# Editing a nanobody against a Bacteroidota host attachment protein

The starting design was a 118-residue nanobody set against the strands, loops and helices of a host attachment protein from Bacteroidota, possibly a single domain of it. Every structure and effect on binding described here was computed, not measured.

Target sequence: MKNIGLWLDTHKAYLITLTGLEATIERIDSEVETRERIPGEGDDQTRFKGGFGTQFVDHERTKEARVNNQKKEYFHRLTDEIMNADNIYIFGPAETKIDFKNHLESNKELFKKVVAIETADSMTENQLKAKVLAFFR

Starting nanobody: QVQLVESGGGLVQAGGSLRLSCAASGSTISDYPVGWYRQAPGKQRDFLAVINPLGNAFYADSVKGRFTISRDNAKNTAYLQMNSLKVEDTAVYYCAAGEVLYDDIDYWGQGTQVTVSS

Modelled complex:
């Protein structure tokens, strides 16, 4: 039986794989750009007070489309990593785990293996392993 | 279209026991995980327990050793046996099944109230 805990946010995921009593942890980095990582979202346009409506809207829509595509690629990678699990436990900050859940819904056979989704803040690797071990024990 | 109805709640003294039922209709739940959640006033819904189609059960730390989830696929029903109840277990209890995710679900009906008095 292969049980997997997956903690994720927009920057990274930790994949905790349980085989019997053994636990391994792997970090998967995201390429998704965040507000803090997207150059110019605040810098180029922070002075805007109502002048550049159409042009600013076009730039915002382009950044949103790029971020959405990056999220899809990130979620595809995560989906491939959990494809062979028997039971999947998902946790993390509220918004990203919900976005990933929505991604998984299109794969109905895999989605049936998701046994819980919980909100959880950032944790150390040792805390992540302990939480996943405790859930499946 | 699956409909889930929770029952078995009530008033119980601390240290007591209750058994909740989650009856499904409209479709079978035998191929899906079934989970139990609760929500106290002013708080988010908390995960409690889940049972997969093979009968493997997993629990939140707060209820492990006190609560037991089970399923009876012939009756299309899941159960939550709650022992050693505490005042902090007071909440509305909900079940969810299948494609339904545990934070964000419209399947959840009115639930069943559990009140634990000291």
């Amino acid at each position: 039986m292969k049980n997997i805990g997956l903690w994720l946010d927009t920057h990274k995921a930790y994949l905790i794989t349980l085989t019997g009593l053994e636990a391994t942890i792997e970090r998967i980095d995201s390429e998704v750009e965040t507000r803090e990582r997207i150059p110019g979202e605040g810098d180029d346009q922070t002075r805007f007070k109502g002048g550049f409506g159409t042009q600013f809207v076009d730039h915002e829509r382009t950044k949103e489309a790029r971020v959405n595509n990056q999220k899809k690629e990130y979620f595809h990678r995560l989906t491939d990593e959990i494809m062979n699990a028997d039971n999947i436990y998902i946790f993390g900050p509220a918004e990203t785990k919900i976005d990933f859940k929505n991604h998984l819904e299109s794969n109905k056979e895999l989605f049936k293996k998701v046994v819980a989704i919980e909100t959880a803040d950032s944790m150390t690797e040792n805390q992540l392993k302990a939480k996943v071990l405790a859930f499946f024990r | 279209q699956v409909q889930l109805v929770e029952s078995g709640g009530g008033l119980v003294q601390a240290g007591g026991s209750l058994r909740l039922s989650c009856a499904a209709s409209g479709s079978t739940i035998s191929d899906y995980p079934v989970g139990w959640y609760r929500q106290a006033p002013g708080k988010q819904r908390d995960f409690l327990a889940v049972i997969n189609p093979l009968g493997n059960a997993f629990y939140a730390d707060s209820v492990k050793g006190r609560f037991t989830i089970s399923r009876d696929n012939a009756k299309n029903t899941a159960y939550l046996q709650m022992n050693s109840l505490k005042v902090e277990d007071t909440a509305v209890y909900y079940c969810a099944a299948g494609e339904v995710l545990y934070d964000d679900i419209d399947y959840w009906g009115q639930g069943t109230q559990v009140t634990v008095s000291s």

Numbering is sequential along each chain and follows no antibody scheme.

In the binder's first recognition loop, CDR1, Y32 and P33 rested against target K112. In CDR2, V50 met target V115, N52 hydrogen-bonded to target N87, and F58 nestled among target N87, V115, F135 and F136. In CDR3, Y102 lay against target V115 and A116 and hydrogen-bonded to the V115 backbone. From the binder's framework, F47 contacted target A116, E118 and F135, while K64 hydrogen-bonded to the backbone of target A134, close to the like charge of target R137.

Each candidate was compared with the parent sequence, the best design up to that point.

## 1. Y32W+L101I+Y102W+D104S

Under Y32W+L101I+Y102W+D104S, predicted affinity went down sharply. The edits enlarged two contacting aromatics, altered binder L101, which had grazed target K101, F111 and V114, and removed a charge with no steady partner. The candidate had no reliable pose, and no single edit could be blamed.

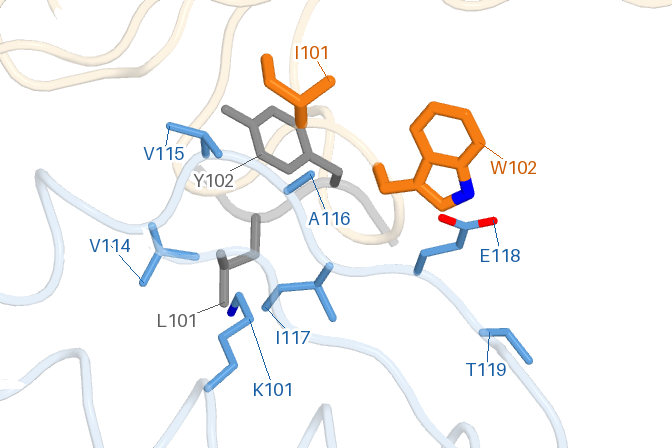
Y102W and L101I near target K101, V115, A116 and I117, with old side chains gray, new ones orange and target residues blue. In every panel, a dashed line is a polar contact in that particular model; the text counts only contacts that most of the models share.

## 2. Y102W

The Y102W candidate was predicted to associate about as readily as the parent sequence, which was retained. Tryptophan gave up tyrosine's hydrogen bond and its packing against target V115 and A116, leaning on target I117 instead. The new contact may have offset those losses.

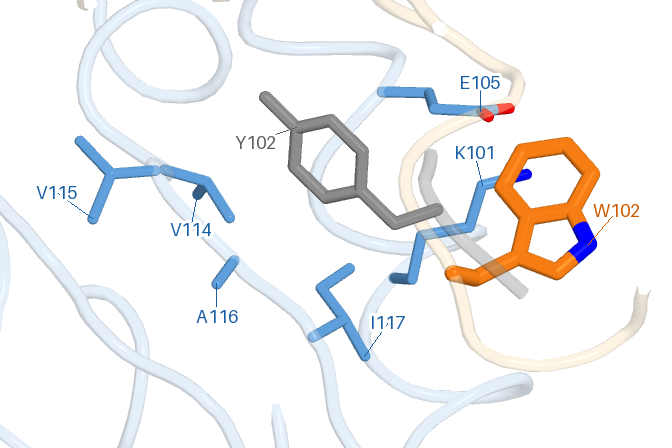
Y102W beside target V115, A116 and I117.

## 3. F58Y

As a result of F58Y, modelled affinity decreased. Binder F58 had occupied a largely nonpolar site beside target V115, F135 and F136, where an added hydroxyl may be costly to bury. No dependable pose was available to check this.

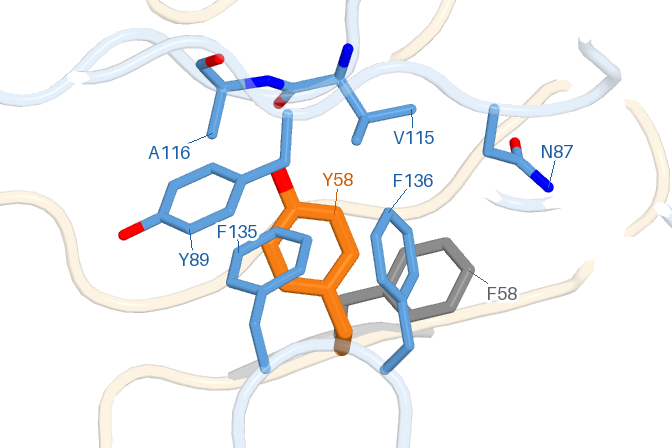
F58Y laid onto the parent pose, near target N87, V115, F135 and F136.

## 4. D31E+Y32P+Y59R+D103Y

With the parent sequence as the baseline, D31E+Y32P+Y59R+D103Y greatly lowered predicted affinity. Binder D31 had only brushed target K112, Y59 had brushed target F135, and D103 had no steady partner. Proline removed the Y32 ring from target K112 and may have distorted CDR1, but the placement was uncertain and the edits' effects were inseparable.

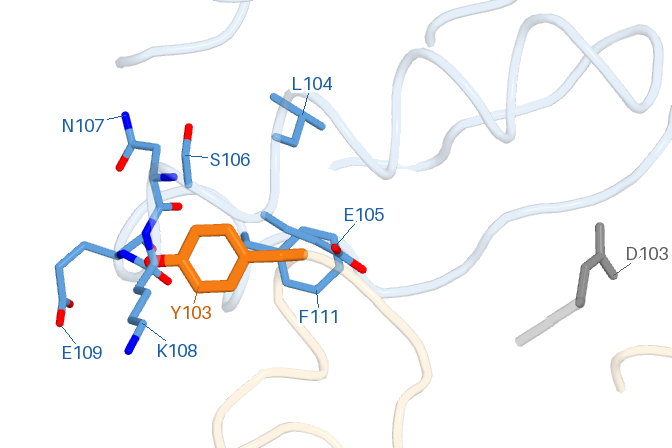
D103Y laid onto the parent pose, near target E105, K108 and F111.

## 5. D31N

Per the model, binding after D31N moved downward. Asparagine keeps roughly the shape of aspartate without its charge, so the light contact with target K112 may have carried a useful attraction. The new contacts could not be established.

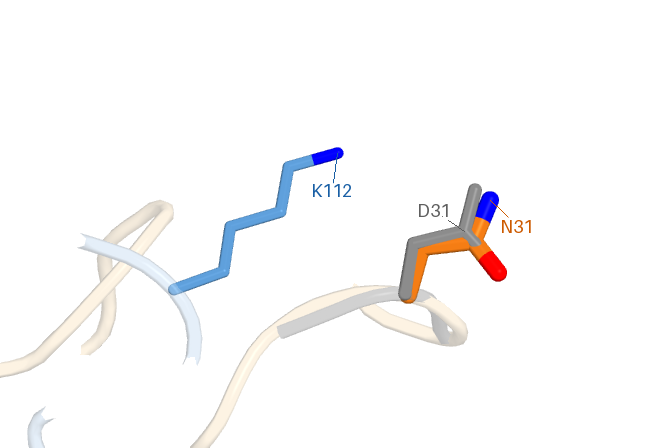
D31N laid onto the parent pose, beside target K112.

## 6. Y32D+N52Y+Y59K+D103N

Under Y32D+N52Y+Y59K+D103N, computed affinity fell steeply. Alongside two peripheral changes, the binder lost its ring against target K112 and gained a bulky one where N52 had bonded to target N87. Either could have hurt, but no trustworthy pose emerged.

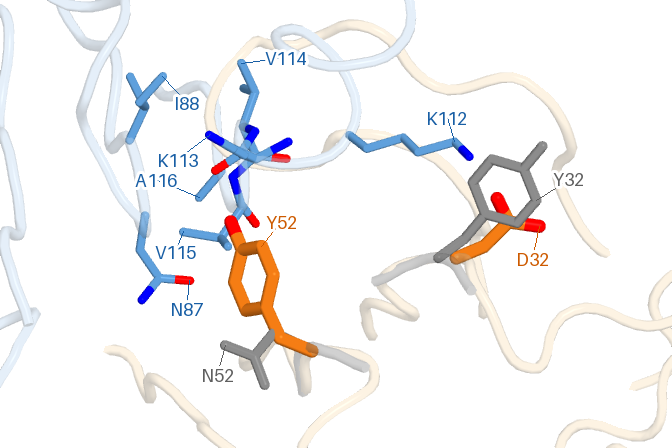
N52Y and Y32D laid onto the parent pose, near target N87, K112 and V115.

## 7. V50I

The V50I candidate was expected to associate less readily than the parent sequence. Binder V50 had sat against target V115, and isoleucine adds just one carbon. This suggested a tight space, although the candidate could not be placed reliably.

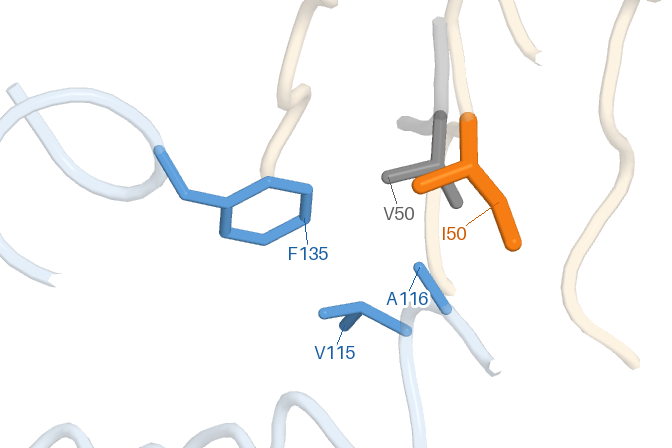
V50I near target V115, A116 and F135.

## 8. Y32Q

As a result of Y32Q, predicted affinity decreased. Tyrosine had offered target K112 a broad aromatic surface, which suits both lysine's carbon chain and its charge. Flexible glutamine probably substituted poorly, though its own contacts remained uncertain.

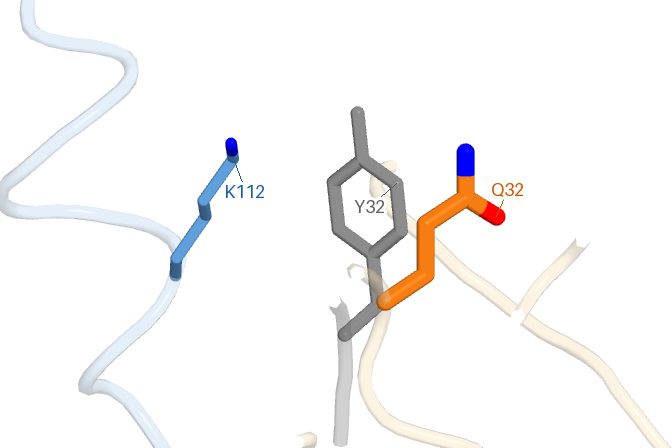
Y32Q beside target K112.

## 9. D31S+V50G+N56L+F58V

Against the parent sequence, D31S+V50G+N56L+F58V lowered modelled affinity by a wide margin. Shrinking binder V50 and F58 plausibly hollowed out the packing around target V115. However, the charge near target K112 also vanished, the residue grazing target M1 changed, and no clear pose distinguished these effects.

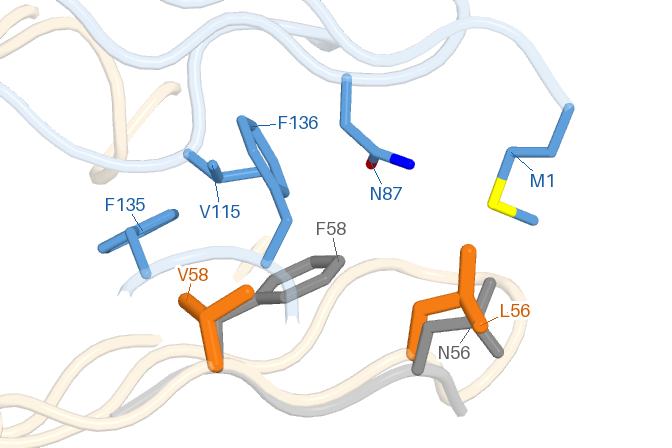
F58V and N56L laid onto the parent pose, near target M1, N87, V115 and F135.

## 10. L54R+L101M+Y102L+D103R

Per the model, binding after L54R+L101M+Y102L+D103R moved upward, and this candidate became the parent sequence. In CDR3, M101 settled against target V115, where the old leucine had made only glancing contacts nearby. Binder L102 traded tyrosine's hydrogen bond and packing for contact with target K101 and I117. Neither arginine found a steady partner.

Elsewhere, binder D31 gained packing and a salt bridge with target K112, and binder K64 bonded to the backbone of target R137. Better nonpolar coverage by CDR3 may have helped, but the gain belonged to the edits as a group.

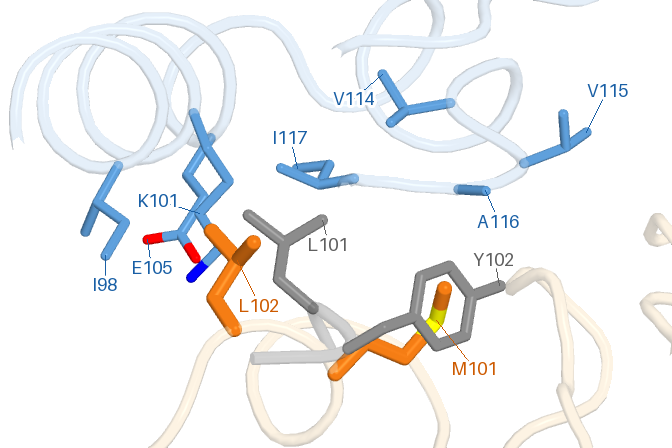
Y102L and L101M near target K101, V115 and I117.

## 11. L102F

Under L102F, predicted affinity went up greatly, and the edit was carried forward. Where leucine had reached target K101 and I117, phenylalanine spread across target F111, V114, V115, A116 and I117. Its flat, nonpolar ring seemed to fill this hydrophobic patch more completely. Binder N56 also came to rest against target M1.

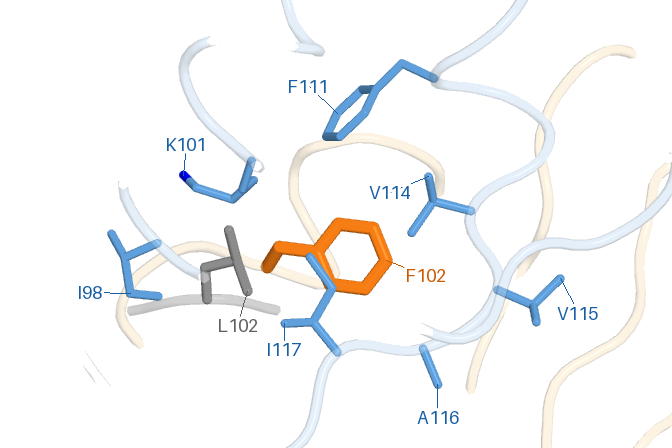
L102F among target F111, V114, V115, A116 and I117.

## 12. N52T

The N52T candidate was predicted to associate about as readily as the parent sequence and was not adopted. Threonine lost the hydrogen bond to target N87 and only skimmed N87 and V115. Binder F47 gained contact with target E118, while F102 lost contact with target V115. The hydrogen bond therefore appeared dispensable, or its loss was offset.

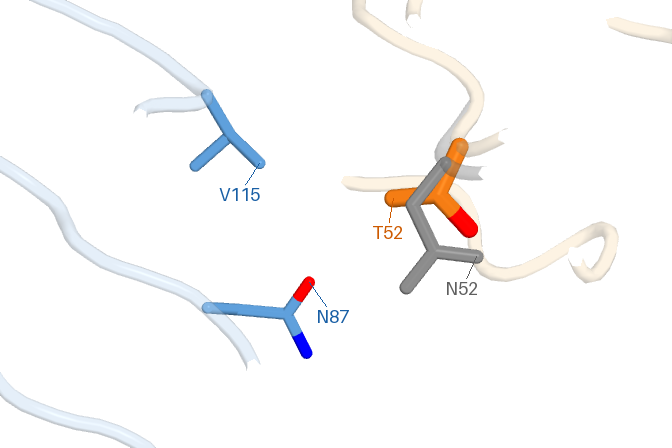
N52T beside target N87 and V115.

## 13. N56E

As a result of N56E, computed affinity increased, and the edit joined the parent sequence. This CDR2 glutamate kept the contact with target M1 and added a hydrogen bond to target N87, while binder R54 gained one to the backbone of target D86. The longer side chain probably brought an acceptor within reach of the target's amide.

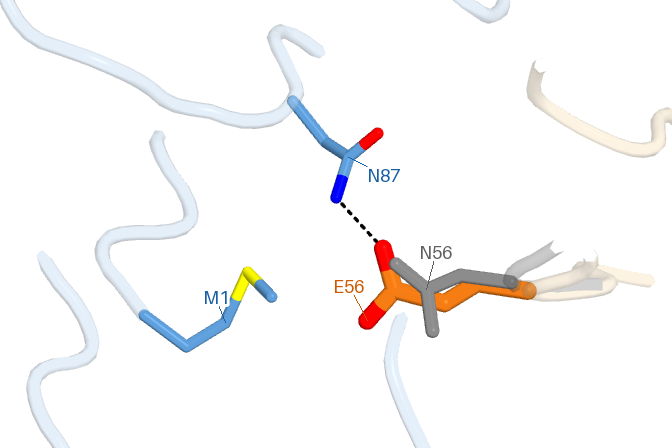
N56E beside target M1 and N87.

## 14. Y32V+V50L+N52V+F58L

Relative to the parent sequence, Y32V+V50L+N52V+F58L lowered predicted affinity severely. The binder lost its rings against target K112 and F135 and a polar partner for target N87, while the residue facing target V115 grew. No reliable pose resulted, but hydrophobicity alone was apparently no substitute for fit.

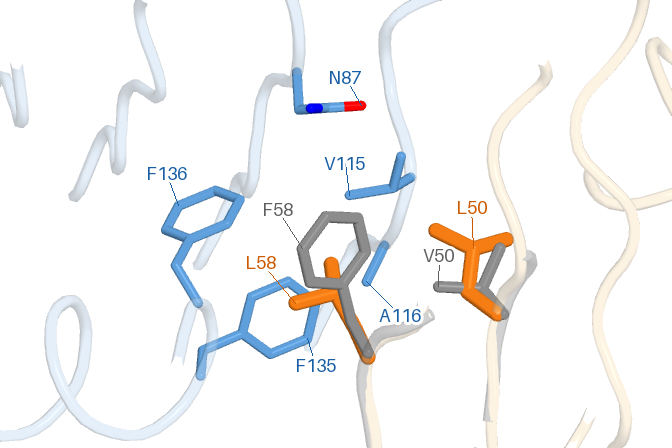
F58L and V50L laid onto the parent pose, near target N87, V115, F135 and F136.

## 15. P33V

Per the model, binding after P33V moved far downward. Binder P33 had pressed against target K112. Valine is similar in size but does not lock the backbone, so proline may have held CDR1 in shape. Without a dependable pose, that remained an inference.

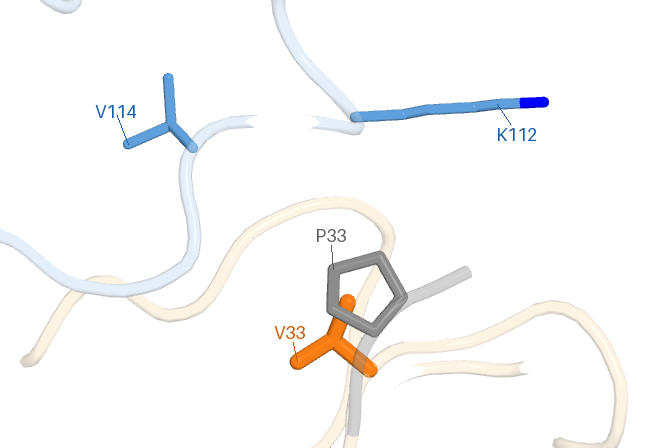
P33V near target K112 and V114.

## 16. F58Y

Under F58Y, now made in the updated parent sequence, predicted affinity went down. Tyrosine still lay against target N87, F135 and F136 and gained a hydrogen bond to N87, but it lost contact with target V115. The bond seemingly did not repay the lost packing or the cost of stripping water from the hydroxyl.

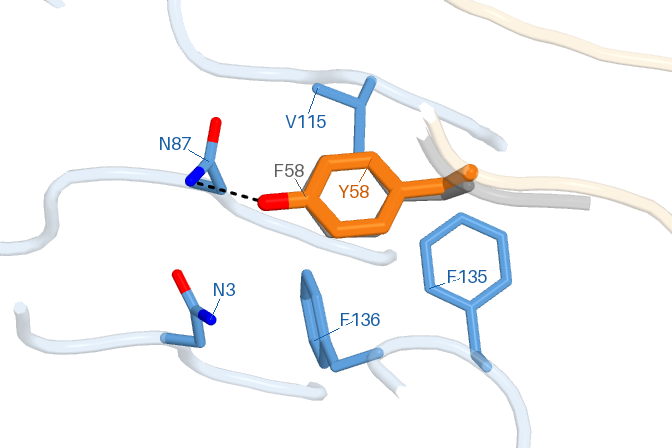
F58Y among target N87, V115, F135 and F136.

## 17. F102M

As a result of F102M, modelled affinity decreased. In this parent sequence, phenylalanine touched target K101, F111, V114, A116 and I117. Methionine kept target K101 and F111 and reached E105, but left the rest of the hydrophobic patch, a likely reason for the decline.

Binder E56 and E99 also lost their packing against target M1 and F111, respectively. New contacts from binder P33 to target V115 and from binder R54 to target N87 apparently did not compensate.

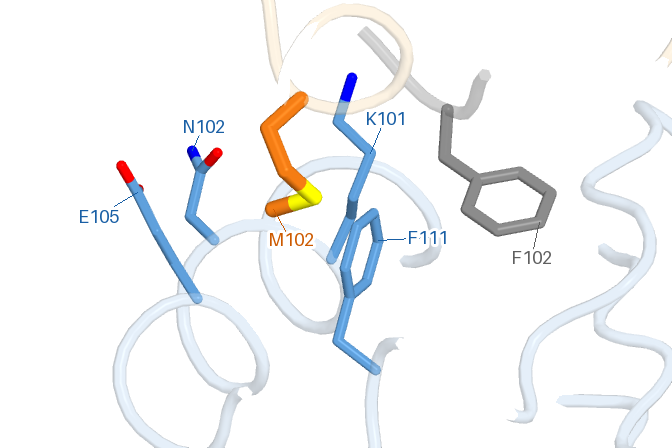
F102M near target K101, E105 and F111, with the old binder laid onto the new pose.

## The final design and what the target wants

The best design was candidate 13, carrying L54R+N56E+L101M+Y102F+D103R relative to the start. It was predicted to bind far better than the starting nanobody, with a confidently modelled interface.

Final nanobody: QVQLVESGGGLVQAGGSLRLSCAASGSTISDYPVGWYRQAPGKQRDFLAVINPRGEAFYADSVKGRFTISRDNAKNTAYLQMNSLKVEDTAVYYCAAGEVMFRDIDYWGQGTQVTVSS

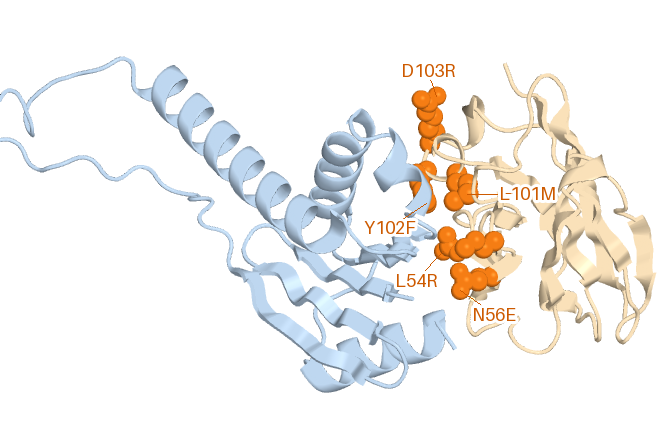
The final complex, with the target pale blue, the binder pale orange and side chains that differ from the start as orange spheres.

The predictions favor two phenylalanine anchors: binder F102 on the patch around target F111, V114, A116 and I117, and binder F58 beside target V115, F135 and F136. They also favor a compact V50 against target V115, a hydrogen-bonding E56 beside target N87, and an acidic D31, aromatic Y32 and rigid P33 around target K112. Binder position 52 tolerated threonine. Binder R54, M101 and R103 were never tested alone, and the contacting F47, K64 and E99 were never varied.

In the binder, the predictions argue against a hydroxyl on the ring at 58, extra bulk at 50, leucine or methionine in place of F102, and loss of the charge, ring or proline in CDR1. They favor close nonpolar fit, with hydrogen bonds added where they leave that fit intact.